Mutating a nanobody against a Cloacibacillus transcriptional regulator

The target is a transcriptional regulator from Cloacibacillus, or possibly one domain of it.

Target sequence: MVYKNGFRVWDEEFERELYTSEEIQENNIQAQLMCELIRARQEKNVSQRDLKEMTGIAQSTIARIESGATVPSLTTLIKILAPLGKTLAIVPITKN

The binder is a nanobody, numbered sequentially along its chain rather than by an antibody scheme.

Starting sequence: QVQLQESGGGLVQAGGSLRLSCAVSGSILIIMDSGWYRQAPGKQREFVASIKIFNKTKYRDSVKGRFTISRDNAKNTVYLQMNSLKPEDTAVYYCNAIRKGNYGRRSVYEYWGQGTQVTVSS

In silico complex, binder last:
Amino acid sequence: MVYKNGFRVWDEEFERELYTSEEIQENNIQAQLMCELIRARQEKNVSQRDLKEMTGIAQSTIARIESGATVPSLTTLIKILAPLGKTLAIVPITKN
Amino acid sequence: QVQLQESGGGLVQAGGSLRLSCAVSGSILIIMDSGWYRQAPGKQREFVASIKIFNKTKYRDSVKGRFTISRDNAKNTVYLQMNSLKPEDTAVYYCNAIRKGNYGRRSVYEYWGQGTQVTVSS
Repeated sequence: MVYKNGFRVWDEEFERELYTSEEIQENNIQAQLMCELIRARQEKNVSQRDLKEMTGIAQSTIARIESGATVPSLTTLIKILAPLGKTLAIVPITKN
Repeated sequence: QVQLQESGGGLVQAGGSLRLSCAVSGSILIIMDSGWYRQAPGKQREFVASIKIFNKTKYRDSVKGRFTISRDNAKNTVYLQMNSLKPEDTAVYYCNAIRKGNYGRRSVYEYWGQGTQVTVSS
């Protein structure tokens, strides 16, 4: 438990009091995935409309995925990532 | 820089309702966890509610069933709907946002608002 200026601050111990390890891991993976998706598209100057044309996925679906309104299926994610030069990998969990 | 601004506080009669808002600038909510905390005079700040980026929520037991945390990613805003307010809920309410780092890396940034006063009269 960590305090700053008399406040309990958020830390890993407090998070584990509230959420299970699975909930925390799922949240962190989804956050990172969304971050990488948005960044990859912007870095290549690919619009959501361009991505629709490359993948056949509706522009509204792409927009909802990027806004966090919809969680993409694995198949959809692979289709979006490929023209952006990205893929998925299973990696060891790294502790900090 | 990420900045948070709470609003919606005020004076309300016991049994009443308020909705607090926390507007986030300088980042986007879909990569942040958020929460509400409160501090009454002379007491330590206490946890009220949290929301994960995909809307899993947790509440302090004493507010469960009365308070609801939610988020609107399009408006980049986190809300706390407070119903059935009691004098014991009187406090300054703070929101926070926690930007997660890269997967598997220790790069967590925590941002706080300046607070909004909620006063519940009996």

The site includes the target's Trp10, Phe14, Glu15 and Tyr19, a helical stretch from Glu23 to Arg39, and the region around Gly68. All structures here are modelled, and every binding effect is a prediction drawn from them. Each mutant is compared with the parent sequence, the best design up to that point.

Q: Is any binding penalty predicted from I30Q?

A: Yes, a penalty. The binder's Ile30, in CDR1, rests against target Ser67. The mutant cannot be placed reliably, so a preference for a nonpolar side chain here is only an inference.

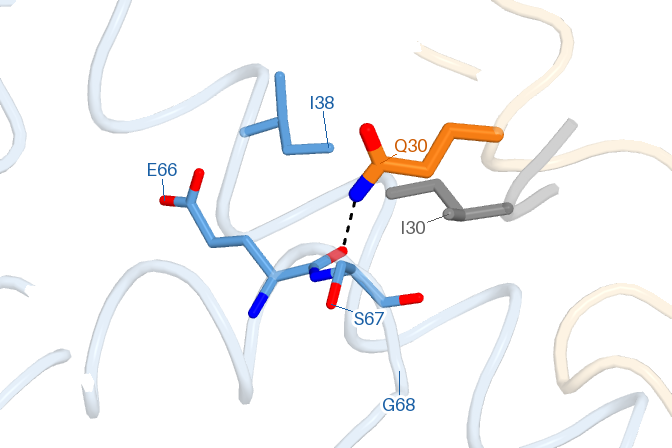
I30Q near target Glu66, Ser67 and Gly68, with the old side chain gray, the new one orange and target residues blue. The close-ups each come from a single predicted structure, whose polar contacts are dashed; the text follows the consensus of the predictions, so the two can differ.

Q: Would D33I/I53L strengthen the binder's grip?

A: No, predicted binding stays roughly where it was. The binder's Asp33 hydrogen-bonds to target Asn27 but sits near the like-charged Glu15; isoleucine instead meets target Trp10 and Tyr19. In CDR2, Leu53 gains target Met34 but loses the backbone hydrogen bond to Asn27. The pose shifts, breaking binder Lys52's salt bridge to target Glu15, so gains and losses may cancel.

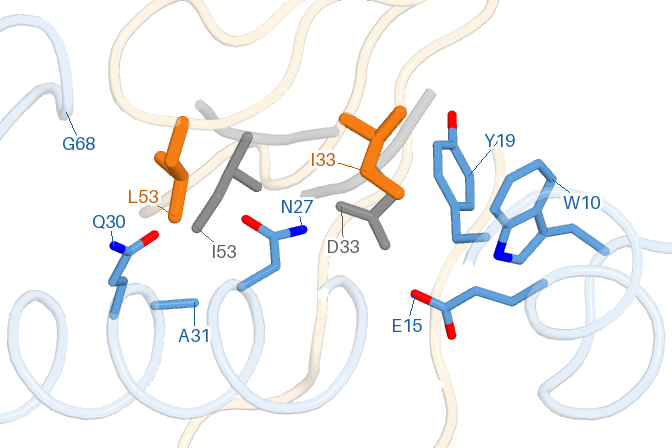
D33I/I53L with target Trp10, Glu15, Tyr19, Asn27, Gln30 and Ala31.

Q: What's the verdict on K56R/R106D?

A: Neutral, with little predicted change. The binder's Arg56 keeps lysine's salt bridge to target Glu23 and adds one to Glu26. In CDR3, Asp106 gives up arginine's links to target Glu12 and Asn96, perhaps offsetting that gain.

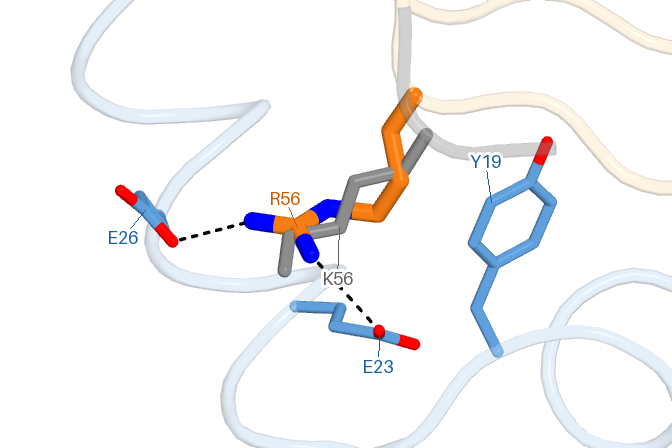
K56R with target Tyr19, Glu23 and Glu26.

Q: Is D33I/K56R/E110D favourable or unfavourable for binding?

A: Unfavourable, by prediction. The binder's Glu110 lies against target Val9 and Trp10 and hydrogen-bonds to the Trp10 backbone. Aspartate might fall short, but the mutant's placement is uncertain and no single mutation can be blamed.

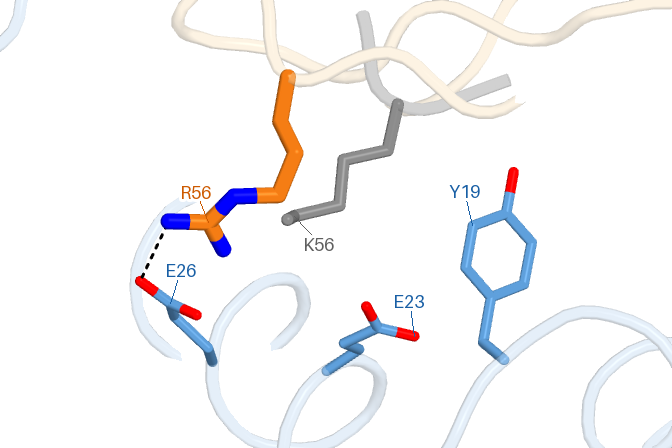
K56R beside target Tyr19, Glu23 and Glu26.

Q: Suppose S50M/I51T/G101R were introduced. What would happen to binding?

A: It is predicted to improve, and this mutant becomes the parent sequence. In CDR2, Ser50 offers a hydrogen bond to target Tyr19, whereas methionine spreads across Trp10, Phe14 and Tyr19. The binder's residue 51 only grazes the target either way, and 101 makes no lasting contact. Covering the aromatic patch is the likeliest benefit, although the pose also shifts, bringing binder Ile30 onto target Ala31 and Cys35.

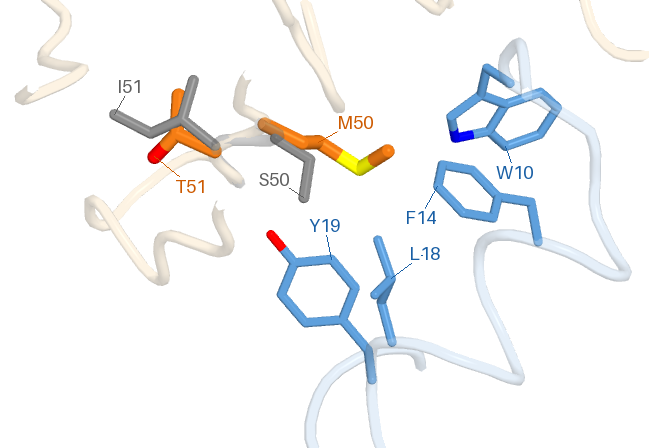
S50M/I51T with target Trp10, Phe14, Leu18 and Tyr19.

Q: Does K52T carry any binding penalty?

A: Yes, a large predicted one. The binder's Lys52 forms a salt bridge with target Glu15 and lies along Tyr19, Ile24 and Asn27. No dependable pose emerges for the mutant, but short, polar threonine plausibly replaces neither the charge nor the nonpolar reach.

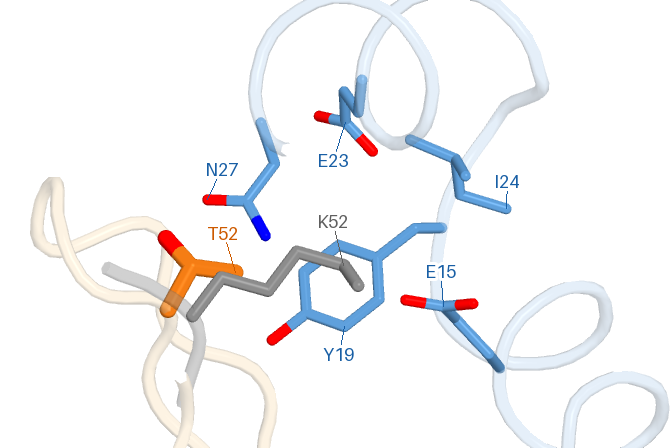
K52T with target Glu15, Tyr19, Ile24 and Asn27.

Q: Would F54H/E110W tighten the grip?

A: No, the predicted grip is far weaker. The binder's Phe54 sits against target Gln30, Gly68, Thr70 and Val71, and Glu110 against Trp10. Histidine adds polarity and tryptophan adds bulk, but without a trustworthy pose either could be responsible.

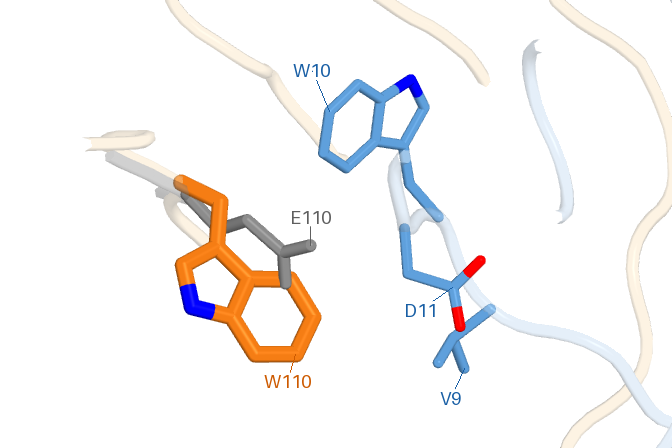
E110W, laid onto the parent's pose, with target Val9, Trp10 and Asp11.

Q: What's the verdict on F54S/K56S/N102K?

A: Very unfavourable, with much weaker predicted binding. The model cannot settle on a pose. The binder's Lys56 bonds to target Tyr19 through the backbone, and Asn102 has no stable partner, so stripping Phe54 of its ring is a reasonable but unproven suspect.

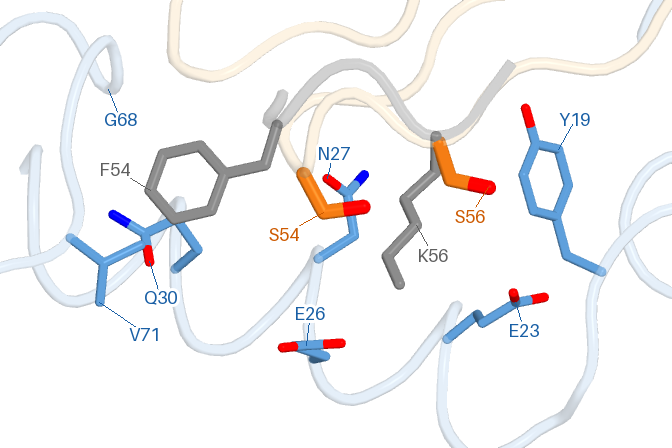
F54S/K56S, laid onto the parent's pose, with target Tyr19, Glu26, Gln30 and Val71.

Q: State whether T51V/F54Y/I98W is favourable or unfavourable.

A: Strongly unfavourable in the prediction. The binder's Thr51 is peripheral, but Phe54 adjoins target Val71 and Ile98 adjoins Trp10. Enlarging both may crowd the interface, though the mutant's position is too uncertain to show it.

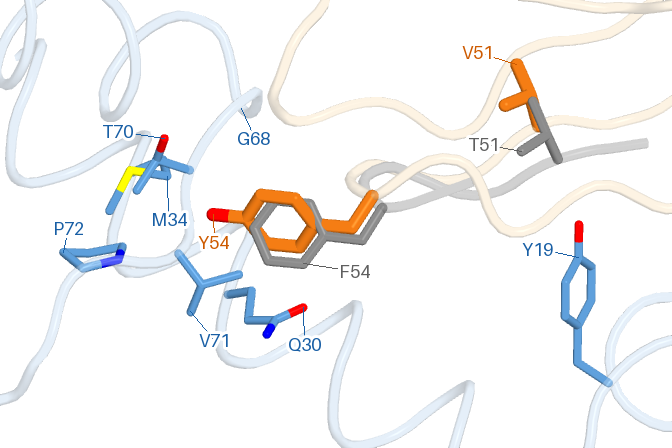
F54Y/T51V with target Tyr19, Gln30, Gly68, Thr70 and Val71.

Q: Suppose the binder carried I53T/N102R. How would it fare?

A: Binding would probably weaken. The binder's Ile53 nestles among target Asn27, Gln30, Ala31, Met34 and Gly68; threonine retains only the backbone hydrogen bond to Asn27. Arg102 reaches target Gln32 but approaches the like-charged Arg39. Both lost packing and repulsion could contribute.

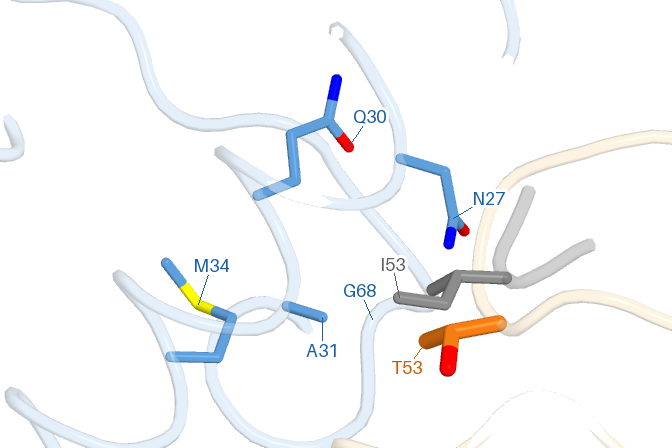
I53T with target Asn27, Gln30, Ala31, Met34 and Gly68.

Q: Any binding penalty from F54L?

A: None; it's a predicted bonus, and the mutation joins the parent sequence. Leucine keeps target Gln30 and Val71, trading Gly68 and Thr70 for Glu26, while binder Lys56 gains a salt bridge to Glu26. A smaller, still hydrophobic side chain apparently suits this spot.

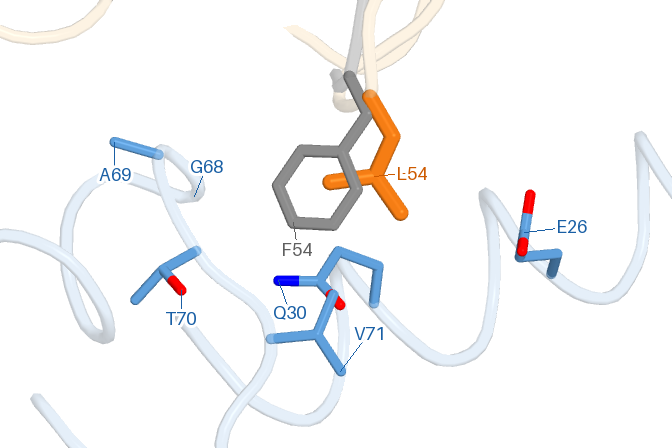
F54L with target Glu26, Gln30, Gly68, Thr70 and Val71.

Q: Would D33R/K58L strengthen the binder's hold?

A: No, the predicted hold weakens greatly, and no credible pose remains. Arginine might complement target Glu15, but it is bulky and drops aspartate's acceptor role toward Asn27. Leucine also cannot reproduce a side-chain hydrogen bond, and binder Lys58 bonds to the backbone of target Leu18. The effects cannot be separated.

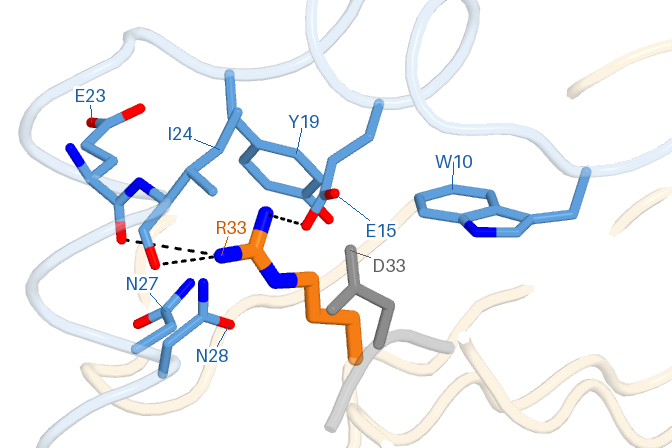
D33R with target Trp10, Glu15, Tyr19 and Asn27.

Q: What's the verdict on M50S/I53L/N102Y?

A: Unfavourable, with weaker predicted binding. The binder's Ser50 hydrogen-bonds to target Tyr19 but abandons Trp10, Phe14 and Leu18. Leu53 loses target Gly68, and Tyr102 picks up Asn28 and Gln32. The loss fits a useful role for methionine without isolating it.

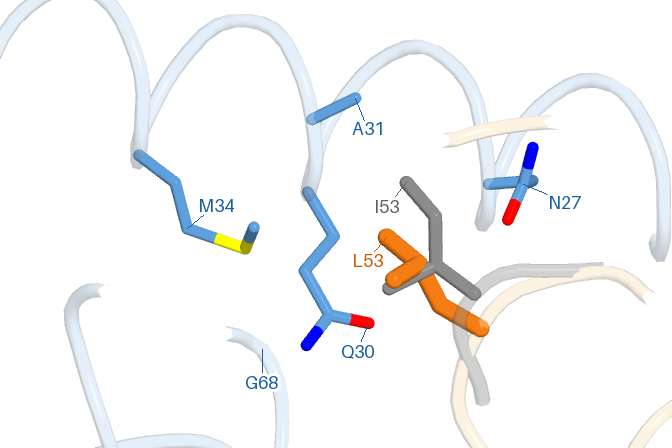
I53L with target Asn27, Gln30, Ala31, Met34 and Gly68.

Q: Is Y103M/R105K favourable or unfavourable?

A: Neither; it looks neutral in the model. In CDR3, Met103 keeps target Asn28 and Gln32 but loses tyrosine's contacts with Ala31 and Cys35. Lys105 leaves target Thr94 and Lys95 and just brushes Asn96. The lost contacts seem to contribute little.

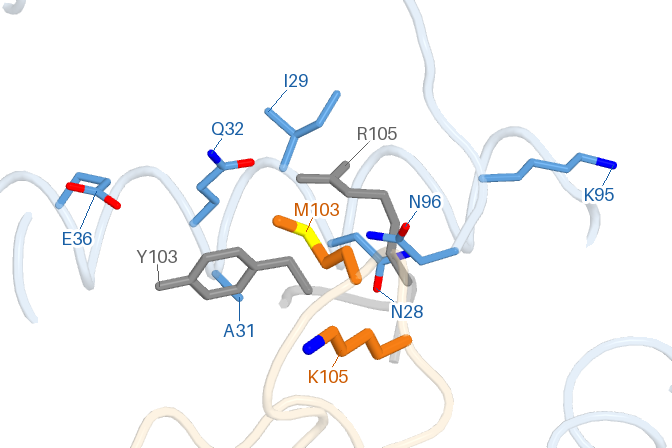
Y103M/R105K with target Asn28, Ala31, Gln32, Lys95 and Asn96.

Q: Suppose N102Y were introduced alone. What would follow?

A: Binding is expected to weaken. The binder's Asn102 only skims target Asn96, while tyrosine settles against Asn28, Ala31 and Gln32. However, the pose shifts, and binder Ile30 loses target Ala31 while Met32 loses its backbone hydrogen bond to Asn27. The new contacts may come at CDR1's expense.

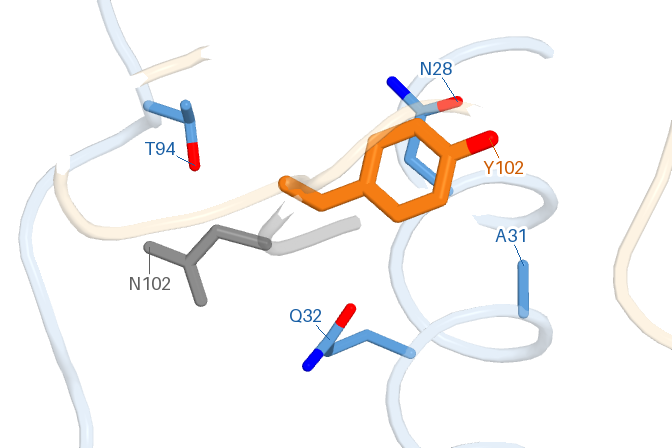
N102Y, with the old binder laid onto the new pose, beside target Asn28, Ala31 and Gln32.

Q: Is there any binding penalty from D33I/K52L?

A: None; binding is predicted to improve, and both mutations enter the parent sequence. The binder's Ile33 meets target Trp10 and removes the negative charge beside Glu15. Leu52 surrenders the salt bridge to Glu15 but stays against Tyr19 and Asn27. Framework Tyr37 gains a hydrogen bond to the target's Trp10 backbone. Since D33I brought no gain in earlier combinations, replacing both charges with hydrophobic groups may be what helps.

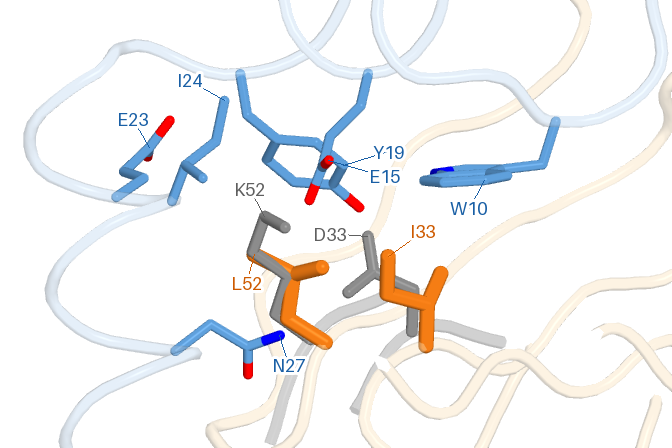
D33I/K52L with target Trp10, Glu15, Tyr19 and Asn27.

Q: Would E110D strengthen the grip?

A: No, predicted binding stays about level. In this parent sequence the binder's Glu110 has no lasting target contact, and neither does aspartate, so shortening it seems to cost nothing.

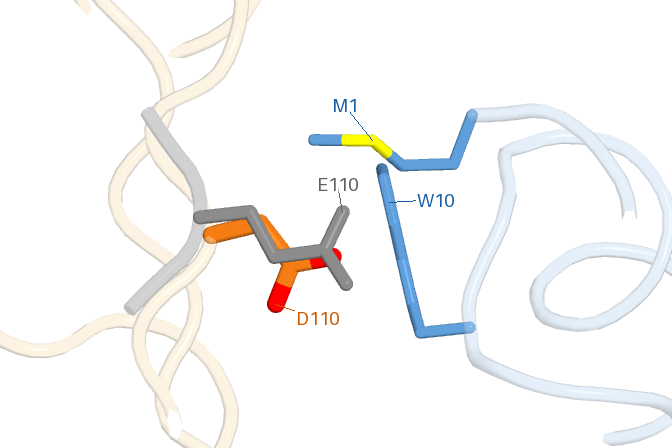
E110D with target Met1 and Trp10.

Q: What's the verdict on S34M/N102Y?

A: Unfavourable, as predicted binding drops. The binder's residue 34 stays clear of the target either way. Previously unengaged, position 102 now meets target Asn28 and Gln32, while binder Tyr103 loses Ala31 and Cys35, and Met32 loses Asn28. This echoes N102Y alone, though S34M may contribute.

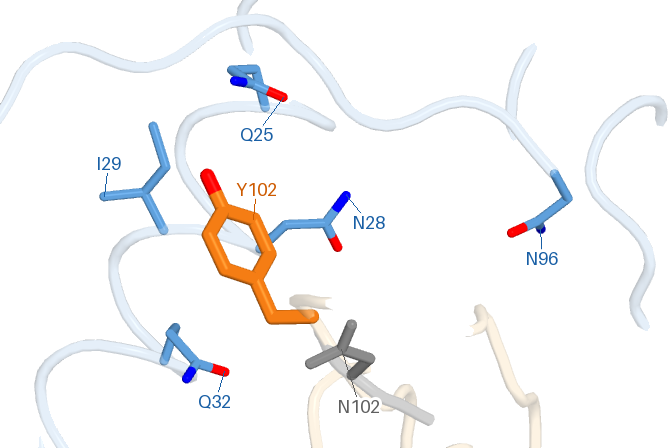
N102Y with target Asn28, Ile29 and Gln32.

Q: State whether Y103H is favourable or unfavourable.

A: Neither, by prediction. The binder's Tyr103 covers target Asn28, Ala31, Gln32 and Cys35, whereas histidine keeps only Gln32. The position again seems tolerant despite its broad contact.

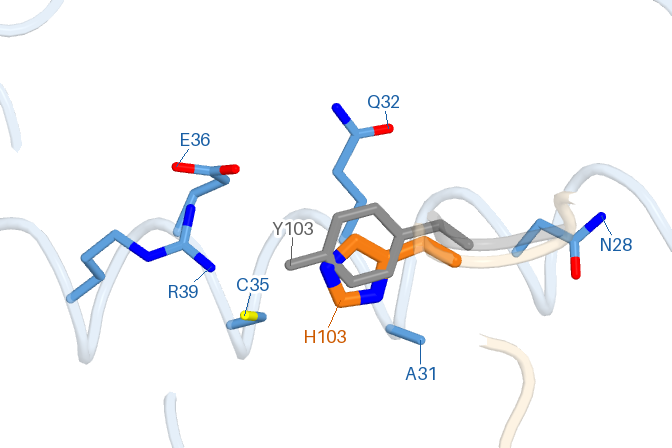
Y103H with target Asn28, Ala31, Gln32 and Cys35.

The best design carries D33I/S50M/I51T/K52L/F54L/G101R. It is predicted to bind far better than the starting nanobody, with moderate confidence in the modelled interface.

Final sequence: QVQLQESGGGLVQAGGSLRLSCAVSGSILIIMISGWYRQAPGKQREFVAMTLILNKTKYRDSVKGRFTISRDNAKNTVYLQMNSLKPEDTAVYYCNAIRKRNYGRRSVYEYWGQGTQVTVSS

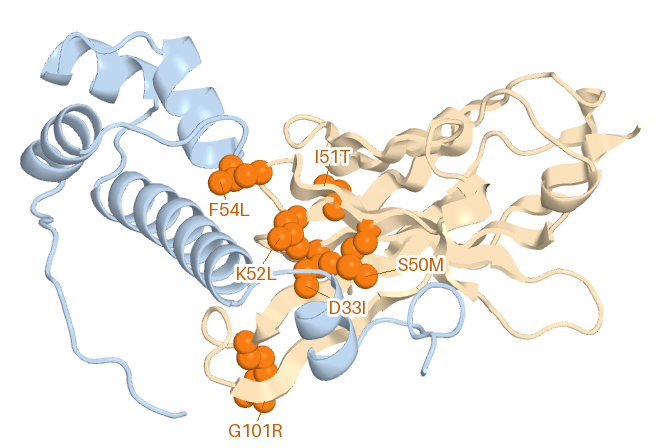
The final complex, with the target pale blue, the binder pale orange and side chains that differ from the start as orange spheres.

The predictions favour a largely hydrophobic surface centred on CDR2. The binder's Met50, Ile33 and Leu52 together cover the target's Trp10, Phe14, Leu18 and Tyr19. Binder Ile53 and Ile30 lie against the helix around target Ala31 and Met34, and position 54 does best as leucine, between target Glu26 and Val71. Around these, binder Lys56 and Lys100 pair with target Glu26 and Glu15, and Lys58 bonds to the Leu18 backbone.

The predictions argue against glutamine at binder position 30, threonine at 52 and tyrosine at 102. Polar residues at 53 or 54, arginine at 33 and tryptophan at 98 or 110 are also suspect, though seen only in combinations. Positions 103 and 105 tolerate the changes tried, and extra contacts appear worthwhile only when they leave the central packing intact.